# Side-chain replacements in an antibody Fv against an Acaryochloris DUF3768 domain-containing protein

The target was a DUF3768 domain-containing protein from Acaryochloris.

Target sequence: MTITEATQATTIAQLNDRFRQGDHTLGQVYTTQLVQGLSSEEQQELFRLVRTFDDFNLSNDPRGEHNFGRIKFKGEVFNFKIDYYSPDLIHGSEDPEDLTITIRVLTLMHSSEY

Starting Fv, with heavy chain (HC) and light chain (LC) each numbered sequentially: VH: QVQLQESGPGLVKPSETLSLTCTVSGFSLGVRGIHWVRQAPGKGLEWLGVIAVKDIIIYNTPFTSRLTISVDTSKNQFSLKLSSVTAADTAVYYCARQYVVVISHWGQGTLVTVSS VL: EIVLTQSPDFQSVTPKEKVTITCRASQSIGSSLHWYQQKPDQSPKLLIKHASQSVSGIPSRFSGSGSGTDFTLTINSLEAEDAATYYCQQSYIGQDTFGQGTKLEIK

A model of the two together, with the target as the first chain:
């Protein structure tokens, strides 16, 4: 990882953390069917765990972007993943640091739906 | 020139299936983030569901057993089906598109009356 | 489900007065709260996004504030054309919901 790559990853991680922690001006948050099937209380707690997630390391986050995490909840594993889309919501963003051309999409899913 | 246009039968008999179409123009094919919202006469807005990116569909919980949202991507044409309708389902039905997370573009709405 | 409760349900208002409408969420939703205006026989129109952000083409007399569970739409110096029903809507996570609406009429 070069100095430039480390700086870009830090900025991307800060934006991803901001988004994951509730700044939905940066993008959209969705759940998949198995998450939708949880009770309202279970979904609230699961998203609290998403917002407070901090277990990033070189093994699970090698680029340092904070764009993926695994959460253990009630004996099962759930994943959150942040993808970077261009405003058309079809193609990927060319620059995840540029908010004028990037819409973030966080998907919370059961690990079997990954 | 983004436009959303609802279309459907206007009158549906009780216990039958209400079927609506929303045709979206002014977007590239493959657009998503299309919501359905209804409003009974003299009442407030009621969110029904969305078809989002990755074809994730989210329904308003009370409707999950009766509501189906789908898309024909080749036509940017979105469909809503509500089964087993009653008079309580009489409403103006809107389709609308989100920008990021905010519903910002609304169709004109189409009235569906459930009556014998 | 996140329930949005608006207050008041109805308000009779005088032109040029300041009008405040509130929306309370049943759980914290950050700033994921938006305001809409609906005039009779029209589709809803977006007024304020993300609690306090302005929307292009909306008069500056409309402003929003709040975060978490308590949100306010303010109309500074009401105009006659502002007679309408106002809705809050949340887009936090999962299902969206609308408040029950607040109807403003001109005295």
């Amino acid at each position: 990882m070069t100095i430039t790559e480390a700086t870009q990853a830090t900025t991307i991680a800060q934006l991803n953390d901001r988004f994951r922690q509730g700044d939905h001006t940066l993008g959209q948050v969705y759940t998949t069917q198995l998450v939708q099937g949880l009770s309202s209380e279970e979904q609230q707690e699961l998203f609290r765990l998403v917002r407070t997630f901090d277990d990033f390391n070189l093994s699970n986050d090698p680029r340092g972007e904070h764009n993926f995490g695994r959460i253990k909840f009630k004996g099962e594993v759930f994943n959150f993943k942040i993808d970077y889309y261009s405003p058309d919501l079809i193609h990927g963003s060319e620059d995840p640091e540029d908010l004028t051309i990037t819409i973030r999409v966080l998907t919370l899913m059961h690990s079997s739906e990954y | 020139q983004v436009q959303l246009q609802e279309s459907g039968p206007g009158l549906v008999k009780p216990s039958e299936t209400l079927s609506l179409t929303c045709t979206v123009s002014g977007f590239s094919l493959g657009v998503r983030g299309i919501h359905w919202v209804r409003q009974a006469p003299g009442k407030g807005l009621e969110w029904l569901g969305v078809i989002a990116v990755k074809d994730i569909i989210i329904y308003n919980t009370p409707f999950t057993s009766r509501l189906t949202i789908s898309v024909d991507t080749s036509k940017n044409q979105f469909s809503l089906k509500l089964s087993s309708v009653t008079a309580a389902d009489t409403a103006v039905y809107y389709c609308a598109r989100q920008y990021v997370v905010v519903i910002s573009h609304w169709g004109q709405g189409t009235l569906v009356t459930v009556s014998s | 489900e996140i329930v949005l409760t608006q207050s008041p349900d109805f308000q009779s208002v005088t032109p040029k007065e300041k009008v405040t409408i509130t929306c309370r969420a049943s759980q914290s939703i950050g700033s994921s709260l938006h305001w809409y205006q609906q005039k009779p026989d029209q589709s809803p129109k977006l007024l304020i996004k993300h609690a306090s952000q302005s929307v292009s083409g909306i008069p500056s007399r409309f402003s929003g504030s709040g975060s978490g569970t308590d949100f306010t739409l303010t109309i500074n110096s009401l105009e006659a054309e502002d007679a309408a029903t106002y809705y809050c809507q949340q887009s936090y996570i999962g299902q969206d919901t609308f408040g029950q609406g607040t109807k403003l009429e001109i005295k």

All structures and binding changes described here were computed predictions, and none was measured in the laboratory.

## 1. HC Ile56 to Glu

The predicted effect of HC Ile56 to Glu on binding was strongly unfavorable. In the starting design, this CDR-H2 isoleucine rested against target Tyr30, whereas the variant could not be placed reliably on the target. A carboxylate is costly to strip of water and was probably a poor substitute for hydrocarbon beside an aromatic ring. The starting design remained the template, the best design so far and the basis for the next trial.

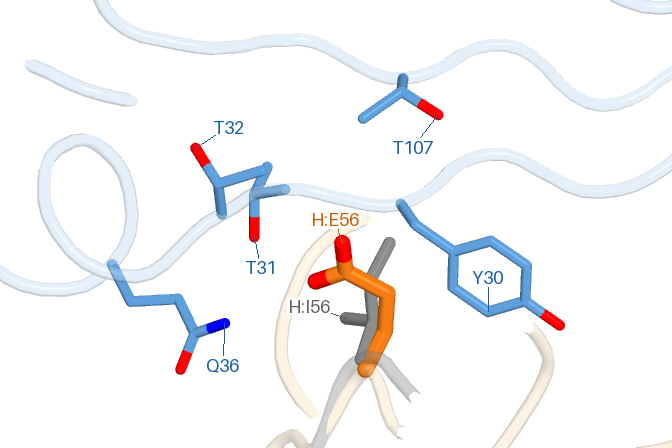
HC Ile56 to Glu, laid onto the earlier design's pose, with the old side chain in gray, the new one in orange and target Tyr30, Thr31, Thr32, Gln36 and Thr107 in blue. Only one of the repeated predictions is pictured each time, with dashes for its possible hydrogen bonds; only those that persist from model to model count as bonds in the text.

## 2. LC Ser91 to Asn

In the model, LC Ser91 to Asn appeared to boost binding. The serine, in CDR-L3, had no consistent contact with the target, while the longer asparagine just reached target Gln28. Elsewhere, HC Ile56 gained contact with target Thr107. So light a touch on Gln28 explained little by itself, and the benefit may have come from a small adjustment across the interface. The variant became the template.

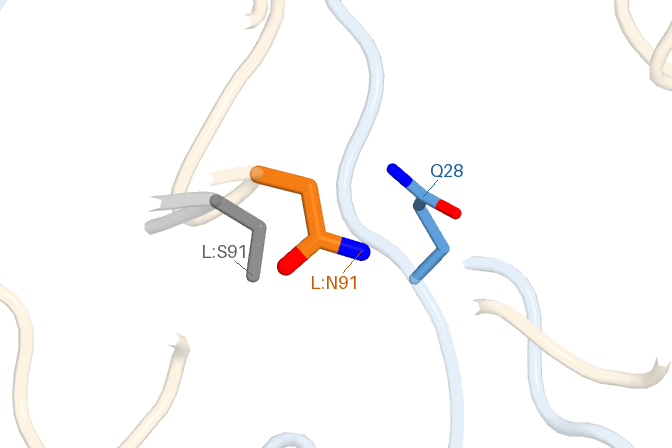
LC Ser91 to Asn, shown with target Gln28.

## 3. LC Tyr92 to Glu

With LC Tyr92 to Glu, predicted binding went down. The CDR-L3 tyrosine lay against target His24 and also formed a backbone hydrogen bond with it. Glutamate kept that bond and added further hydrogen bonding to His24, but lost the packing. The added polar interaction apparently did not repay the loss of the ring's surface, and the template kept tyrosine.

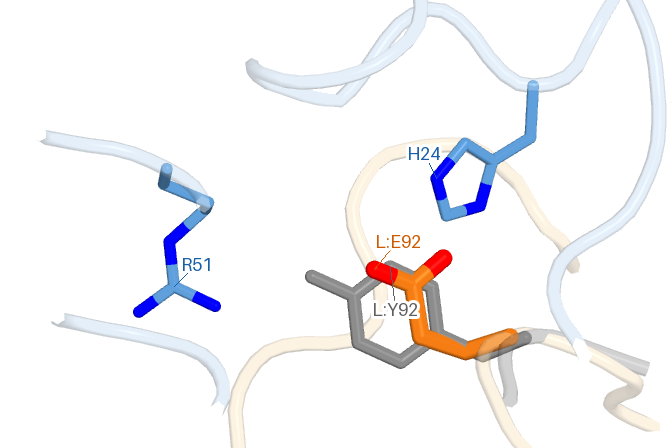
LC Tyr92 to Glu, shown with target His24 and Arg51.

## 4. HC Lys54 to Leu

Computed binding with HC Lys54 to Leu worsened sharply. From CDR-H2, the lysine formed a salt bridge with target Asp83 and a hydrogen bond to target Thr107, both on strands. A leucine side chain can provide neither, and the variant had no dependable binding orientation. This suggested that the charged amino group helped to anchor the loop. The replacement was dropped.

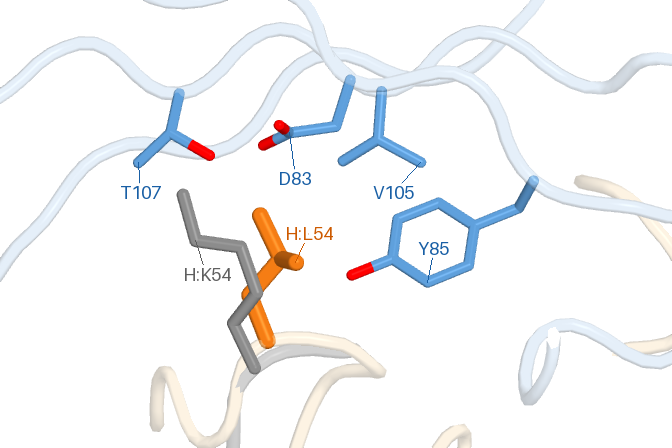
HC Lys54 to Leu, shown with target Asp83, Tyr85, Val105 and Thr107.

## 5. LC Ile93 to Leu

After LC Ile93 to Leu, the binder was predicted to hold the target more loosely than the template did. The CDR-L3 isoleucine fitted against target Val29, on a strand, and target Phe47, on a helix. Leucine reached only Phe47, and the main-chain hydrogen bond between LC Gly94 and target Val29 disappeared. Because these side chains are equally large and similarly nonpolar, the position of the branch probably mattered. Isoleucine was retained.

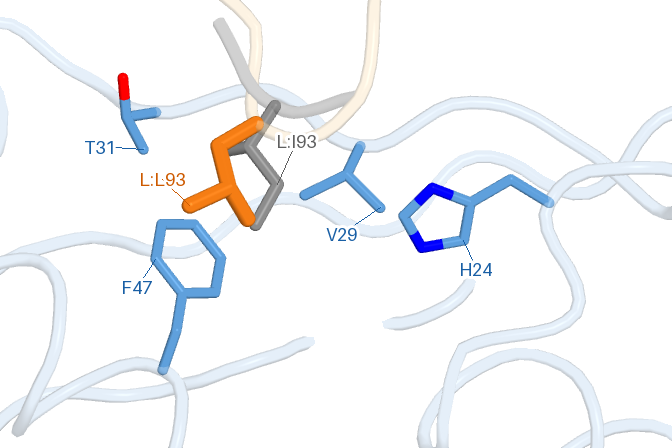
LC Ile93 to Leu, shown with target His24, Val29, Thr31 and Phe47.

## 6. LC Asn91 to His

LC Asn91 to His was modelled as an impairment to binding. Asparagine had grazed target Gln28, and histidine grazed target Tyr30 as well, without engaging either firmly. HC Arg97 also gained a hydrogen bond to the backbone of target Asp88. These contacts did not explain the decline. Asparagine stayed in the template.

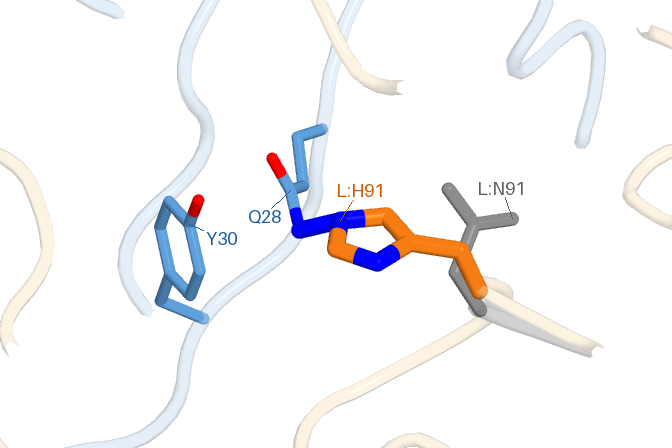
LC Asn91 to His, shown with target Gln28 and Tyr30.

## 7. HC Val101 to Ala

The computed effect of HC Val101 to Ala on binding was essentially null. Valine, in CDR-H3, sat against target Gly27 and Gln28, and the smaller alanine kept only Gln28. Nearby, HC Tyr99 gained contact with target Pro87, while HC Gln98 lost contact with target Leu89. The loop seemed to redistribute its packing at little net cost, and the template was unchanged.

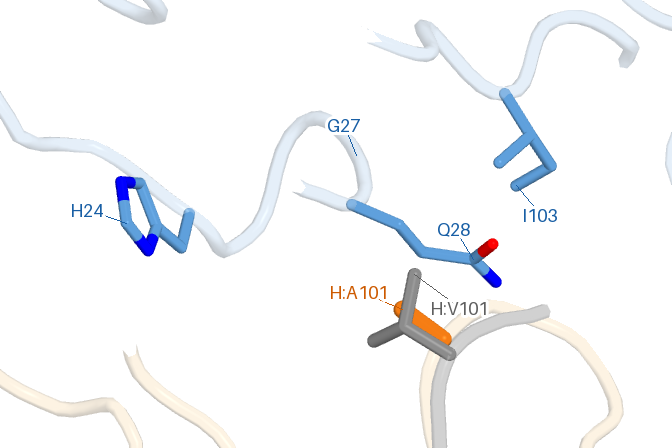
HC Val101 to Ala, shown with target His24, Gly27, Gln28 and Ile103.

## 8. LC Ile93 to Asn

According to the prediction, LC Ile93 to Asn compromised binding. Like leucine, asparagine stayed against target Phe47 but lost target Val29. The hydrogen bond from HC Lys54 to target Thr107 was also lost. A polar amide was probably a poor match for this nonpolar patch, and the result again pointed to the value of reaching Val29. The replacement was not kept.

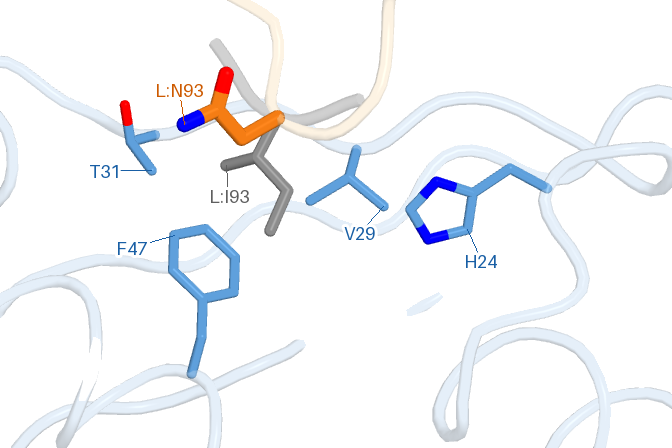
LC Ile93 to Asn, shown with target His24, Val29, Thr31 and Phe47.

## 9. LC Tyr92 to Phe

With LC Tyr92 to Phe, predicted binding stayed about where it was. Phenylalanine preserved the backbone hydrogen bond to target His24 and the close fit against that residue. Taken with the glutamate result, this suggested that the ring did the useful work and that the hydroxyl was dispensable in this template. Tyrosine was carried forward.

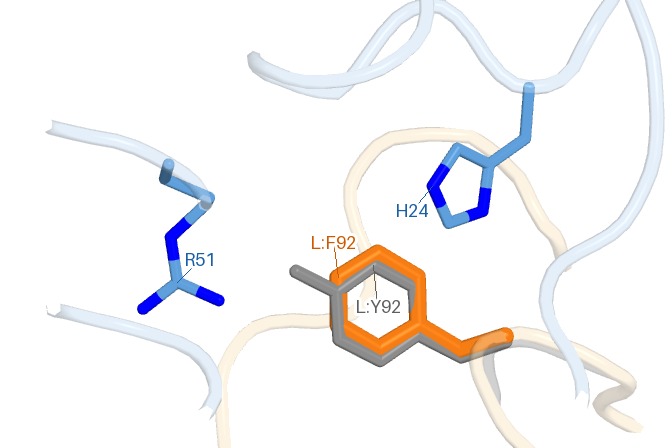
LC Tyr92 to Phe, shown with target His24 and Arg51.

## 10. LC Tyr92 to His

Modelled binding with LC Tyr92 to His worsened greatly. The Fv adopted a different pose, in which the new histidine had left target His24 and only brushed target His91 and Glu94. Aromatic character alone therefore seemed insufficient. The smaller, more polar imidazole probably could not reproduce the packing of tyrosine or phenylalanine, and the template stood.

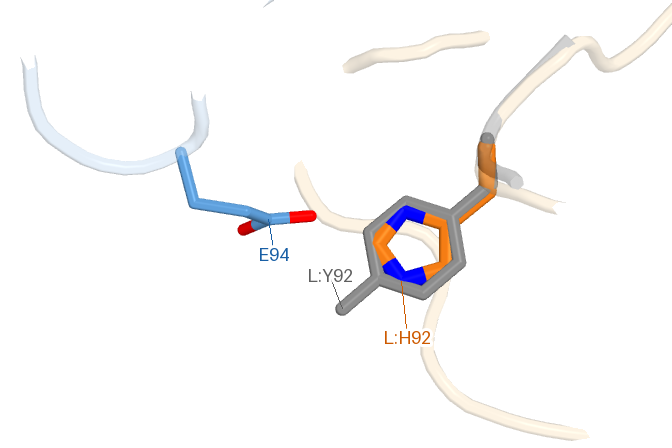
LC Tyr92 to His, with the old binder laid onto the new pose and target Glu94 drawn.

## 11. LC Ile93 to Ser

After LC Ile93 to Ser, the binder was expected to grip the target far more loosely than the template did. Where isoleucine had bridged target Val29 and Phe47, the serine variant yielded no trustworthy model of the complex. Serine is polar and shorter than leucine or asparagine, so it may have lost even the Phe47 contact that they preserved. Isoleucine again remained.

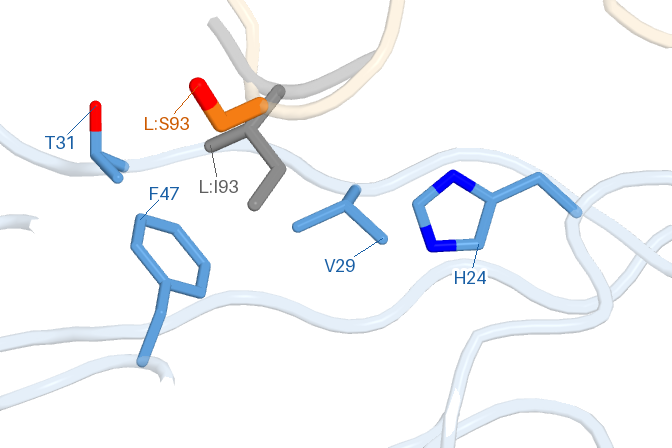
LC Ile93 to Ser, shown with target His24, Val29, Thr31 and Phe47.

## 12. HC Val101 to Thr

HC Val101 to Thr was a predicted improvement in binding. Threonine lay against target Gly27 and Gln28 just as valine had, so the contacts did not account for the gain. It keeps the branched shape that alanine lacks while exchanging a methyl for a hydroxyl, which may have suited this partly polar surface. The variant became the template, now carrying LC Asn91 and HC Thr101.

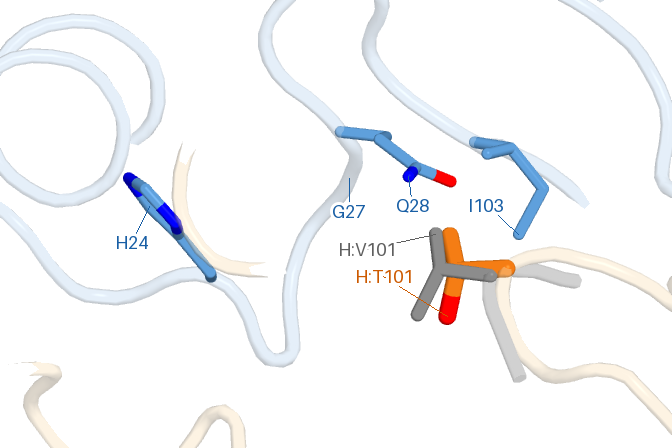
HC Val101 to Thr, shown with target His24, Gly27, Gln28 and Ile103.

## 13. LC Gly94 to Tyr

The modelled effect of LC Gly94 to Tyr on binding was highly unfavorable. The backbone of this CDR-L3 glycine was hydrogen-bonded to the backbone of target Val29, whereas tyrosine made no lasting contact with the target. Main-chain pairing requires a close approach, which a bulky side chain could prevent by crowding or by altering the loop's shape. Glycine was retained.

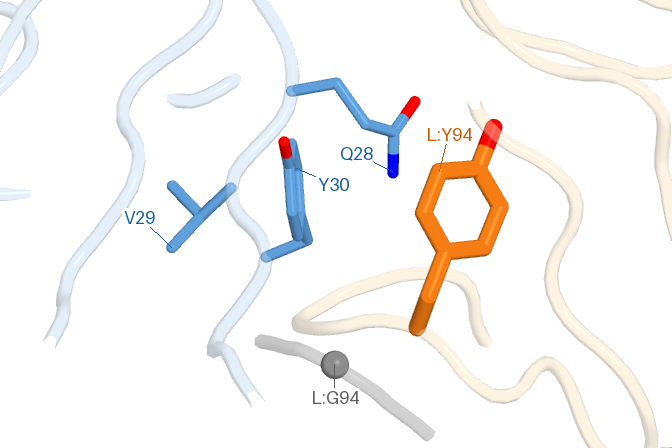
LC Gly94 to Tyr, shown with target Gln28, Val29 and Tyr30.

## 14. HC Ile56 to Thr and LC Ser32 to Gly

Together, HC Ile56 to Thr and LC Ser32 to Gly appeared to weaken binding in the model. Isoleucine had pressed against target Tyr30 and Thr107, but threonine only skimmed target Tyr30 and Thr31. In CDR-L1, glycine lost the serine's hydrogen bond to target His24. HC Lys54 also lost its bond to target Thr107 and came near the like charge of target Lys81. Either replacement could have caused the decline, and neither was kept.

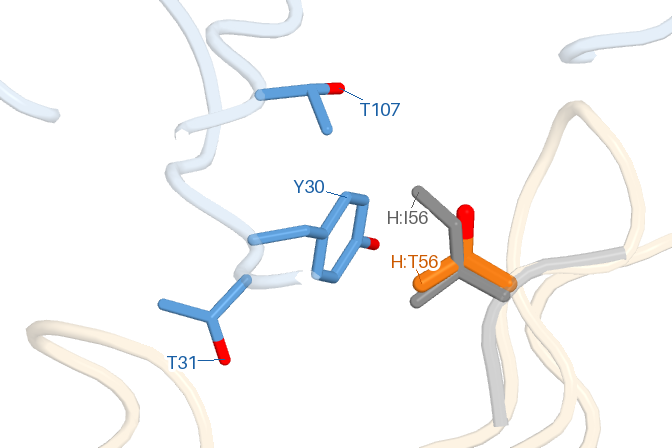
HC Ile56 to Thr, shown with target Tyr30, Thr31 and Thr107.

## 15. HC Tyr59 to Arg and HC Val100 to Ala

With HC Tyr59 to Arg and HC Val100 to Ala, predicted binding rose substantially. In CDR-H2, the tyrosine had made only glancing contact with target Gln36, and arginine found no stable partner on the target. In CDR-H3, alanine kept the valine's contact with target Ile103 and added a main-chain hydrogen bond with the backbone of target Pro87. HC Arg97 gained a hydrogen bond to the backbone of target Asp88, and HC Tyr99 settled against target Pro87 and Asp88.

The smaller side chain may have let CDR-H3 approach this target loop, although arginine could have contributed indirectly. Neither replacement was tested alone, so the credit could not be divided. Both entered the template.

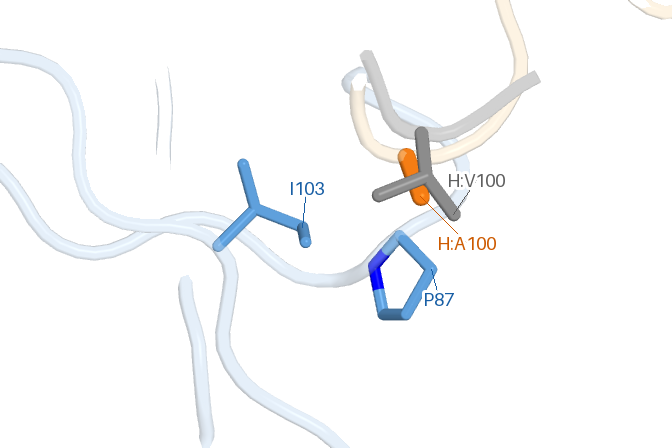
HC Val100 to Ala, shown with target Pro87 and Ile103.

## 16. HC Gln98 to Leu

Computed binding with HC Gln98 to Leu held roughly steady. The CDR-H3 glutamine formed a hydrogen bond to target Gln28 and leaned on target Leu89. Leucine gave up the bond but fitted against both residues, so nonpolar contact apparently compensated for the polar one. The template kept glutamine.

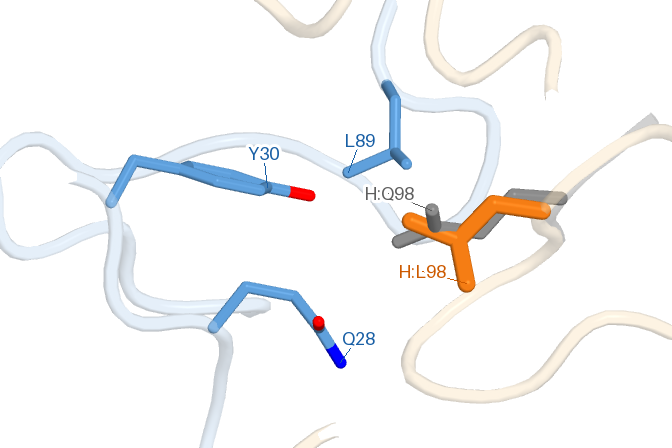
HC Gln98 to Leu, shown with target Gln28, Tyr30 and Leu89.

## 17. HC Tyr99 to Phe and LC Ser32 to Lys

After HC Tyr99 to Phe and LC Ser32 to Lys, the binder's predicted hold was much looser than the template's. The CDR-H3 tyrosine had covered target Pro87 and Asp88, and the serine had lightly touched target His24. The variant took a different pose, with phenylalanine against target Lys81, Met109 and Tyr114 and the new lysine hydrogen-bonded to the backbone of target Gly92. A long, charged side chain may have fitted poorly near His24, but the replacements were not tested separately. Both were discarded.

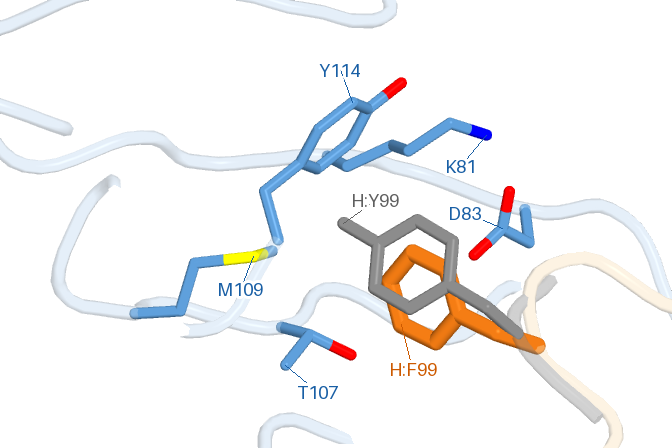
HC Tyr99 to Phe, with the old binder laid onto the new pose and target Lys81, Asp83, Thr107, Met109 and Tyr114 drawn.

## 18. HC Tyr99 to His

HC Tyr99 to His was predicted to make little difference to binding. Histidine stayed against target Pro87 but lost the tyrosine's contact with target Asp88. Aromatic rings often stack well on proline, and here a smaller ring seemed sufficient. The template was left unchanged.

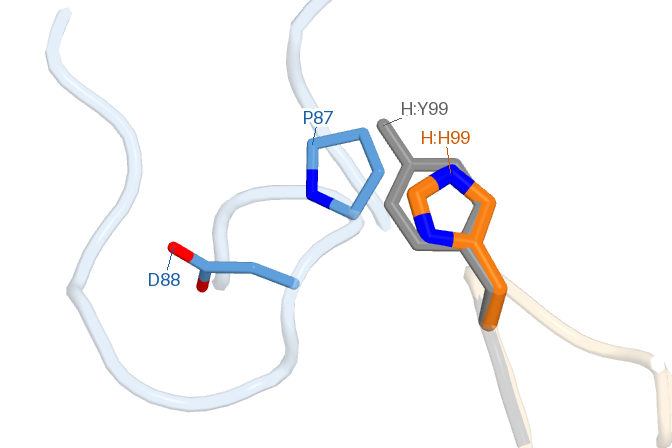
HC Tyr99 to His, shown with target Pro87 and Asp88.

## Final design and target preferences

The best design overall came from trial 15 and carried LC Ser91 to Asn, HC Tyr59 to Arg, HC Val100 to Ala and HC Val101 to Thr. Its predicted binding was far better than that of the starting design, and its interface was modelled with confidence.

Final sequence: VH: QVQLQESGPGLVKPSETLSLTCTVSGFSLGVRGIHWVRQAPGKGLEWLGVIAVKDIIIRNTPFTSRLTISVDTSKNQFSLKLSSVTAADTAVYYCARQYATVISHWGQGTLVTVSS VL: EIVLTQSPDFQSVTPKEKVTITCRASQSIGSSLHWYQQKPDQSPKLLIKHASQSVSGIPSRFSGSGSGTDFTLTINSLEAEDAATYYCQQNYIGQDTFGQGTKLEIK

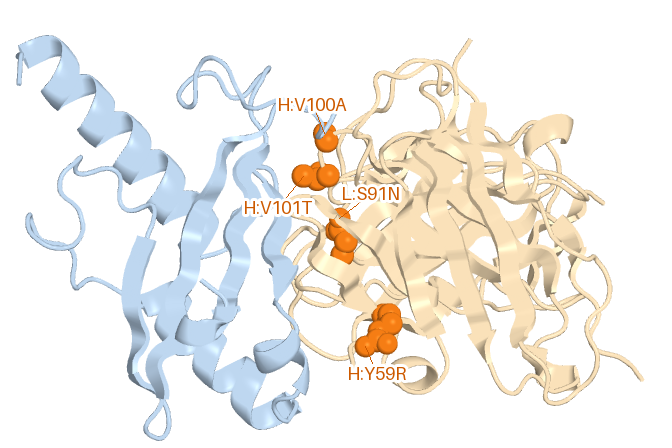
The whole final complex, with the target in pale blue, the binder in pale orange and the side chains that differ from the start as orange spheres.

In CDR-L3, the predictions favored tyrosine or phenylalanine at LC 92 against target His24, isoleucine at LC 93 across target Val29 and Phe47, and glycine at LC 94 for backbone pairing with Val29. Asparagine was preferred to serine or histidine at LC 91. In CDR-H2, they favored a positive lysine at HC 54 for target Asp83 and Thr107, and a nonpolar isoleucine at HC 56 against target Tyr30.

In CDR-H3, the predictions favored close contact with the target loop from Pro87 to Leu89, seen with alanine at HC 100, which was tested only alongside HC Arg59. Threonine was preferred at HC 101, while HC 98 tolerated leucine and HC 99 tolerated histidine.

The predictions argued against removing the charge at HC 54, adding a negative charge at HC 56, or placing glutamate or histidine at LC 92. They also disfavored a polar or differently branched side chain at LC 93 and a bulky one at LC 94.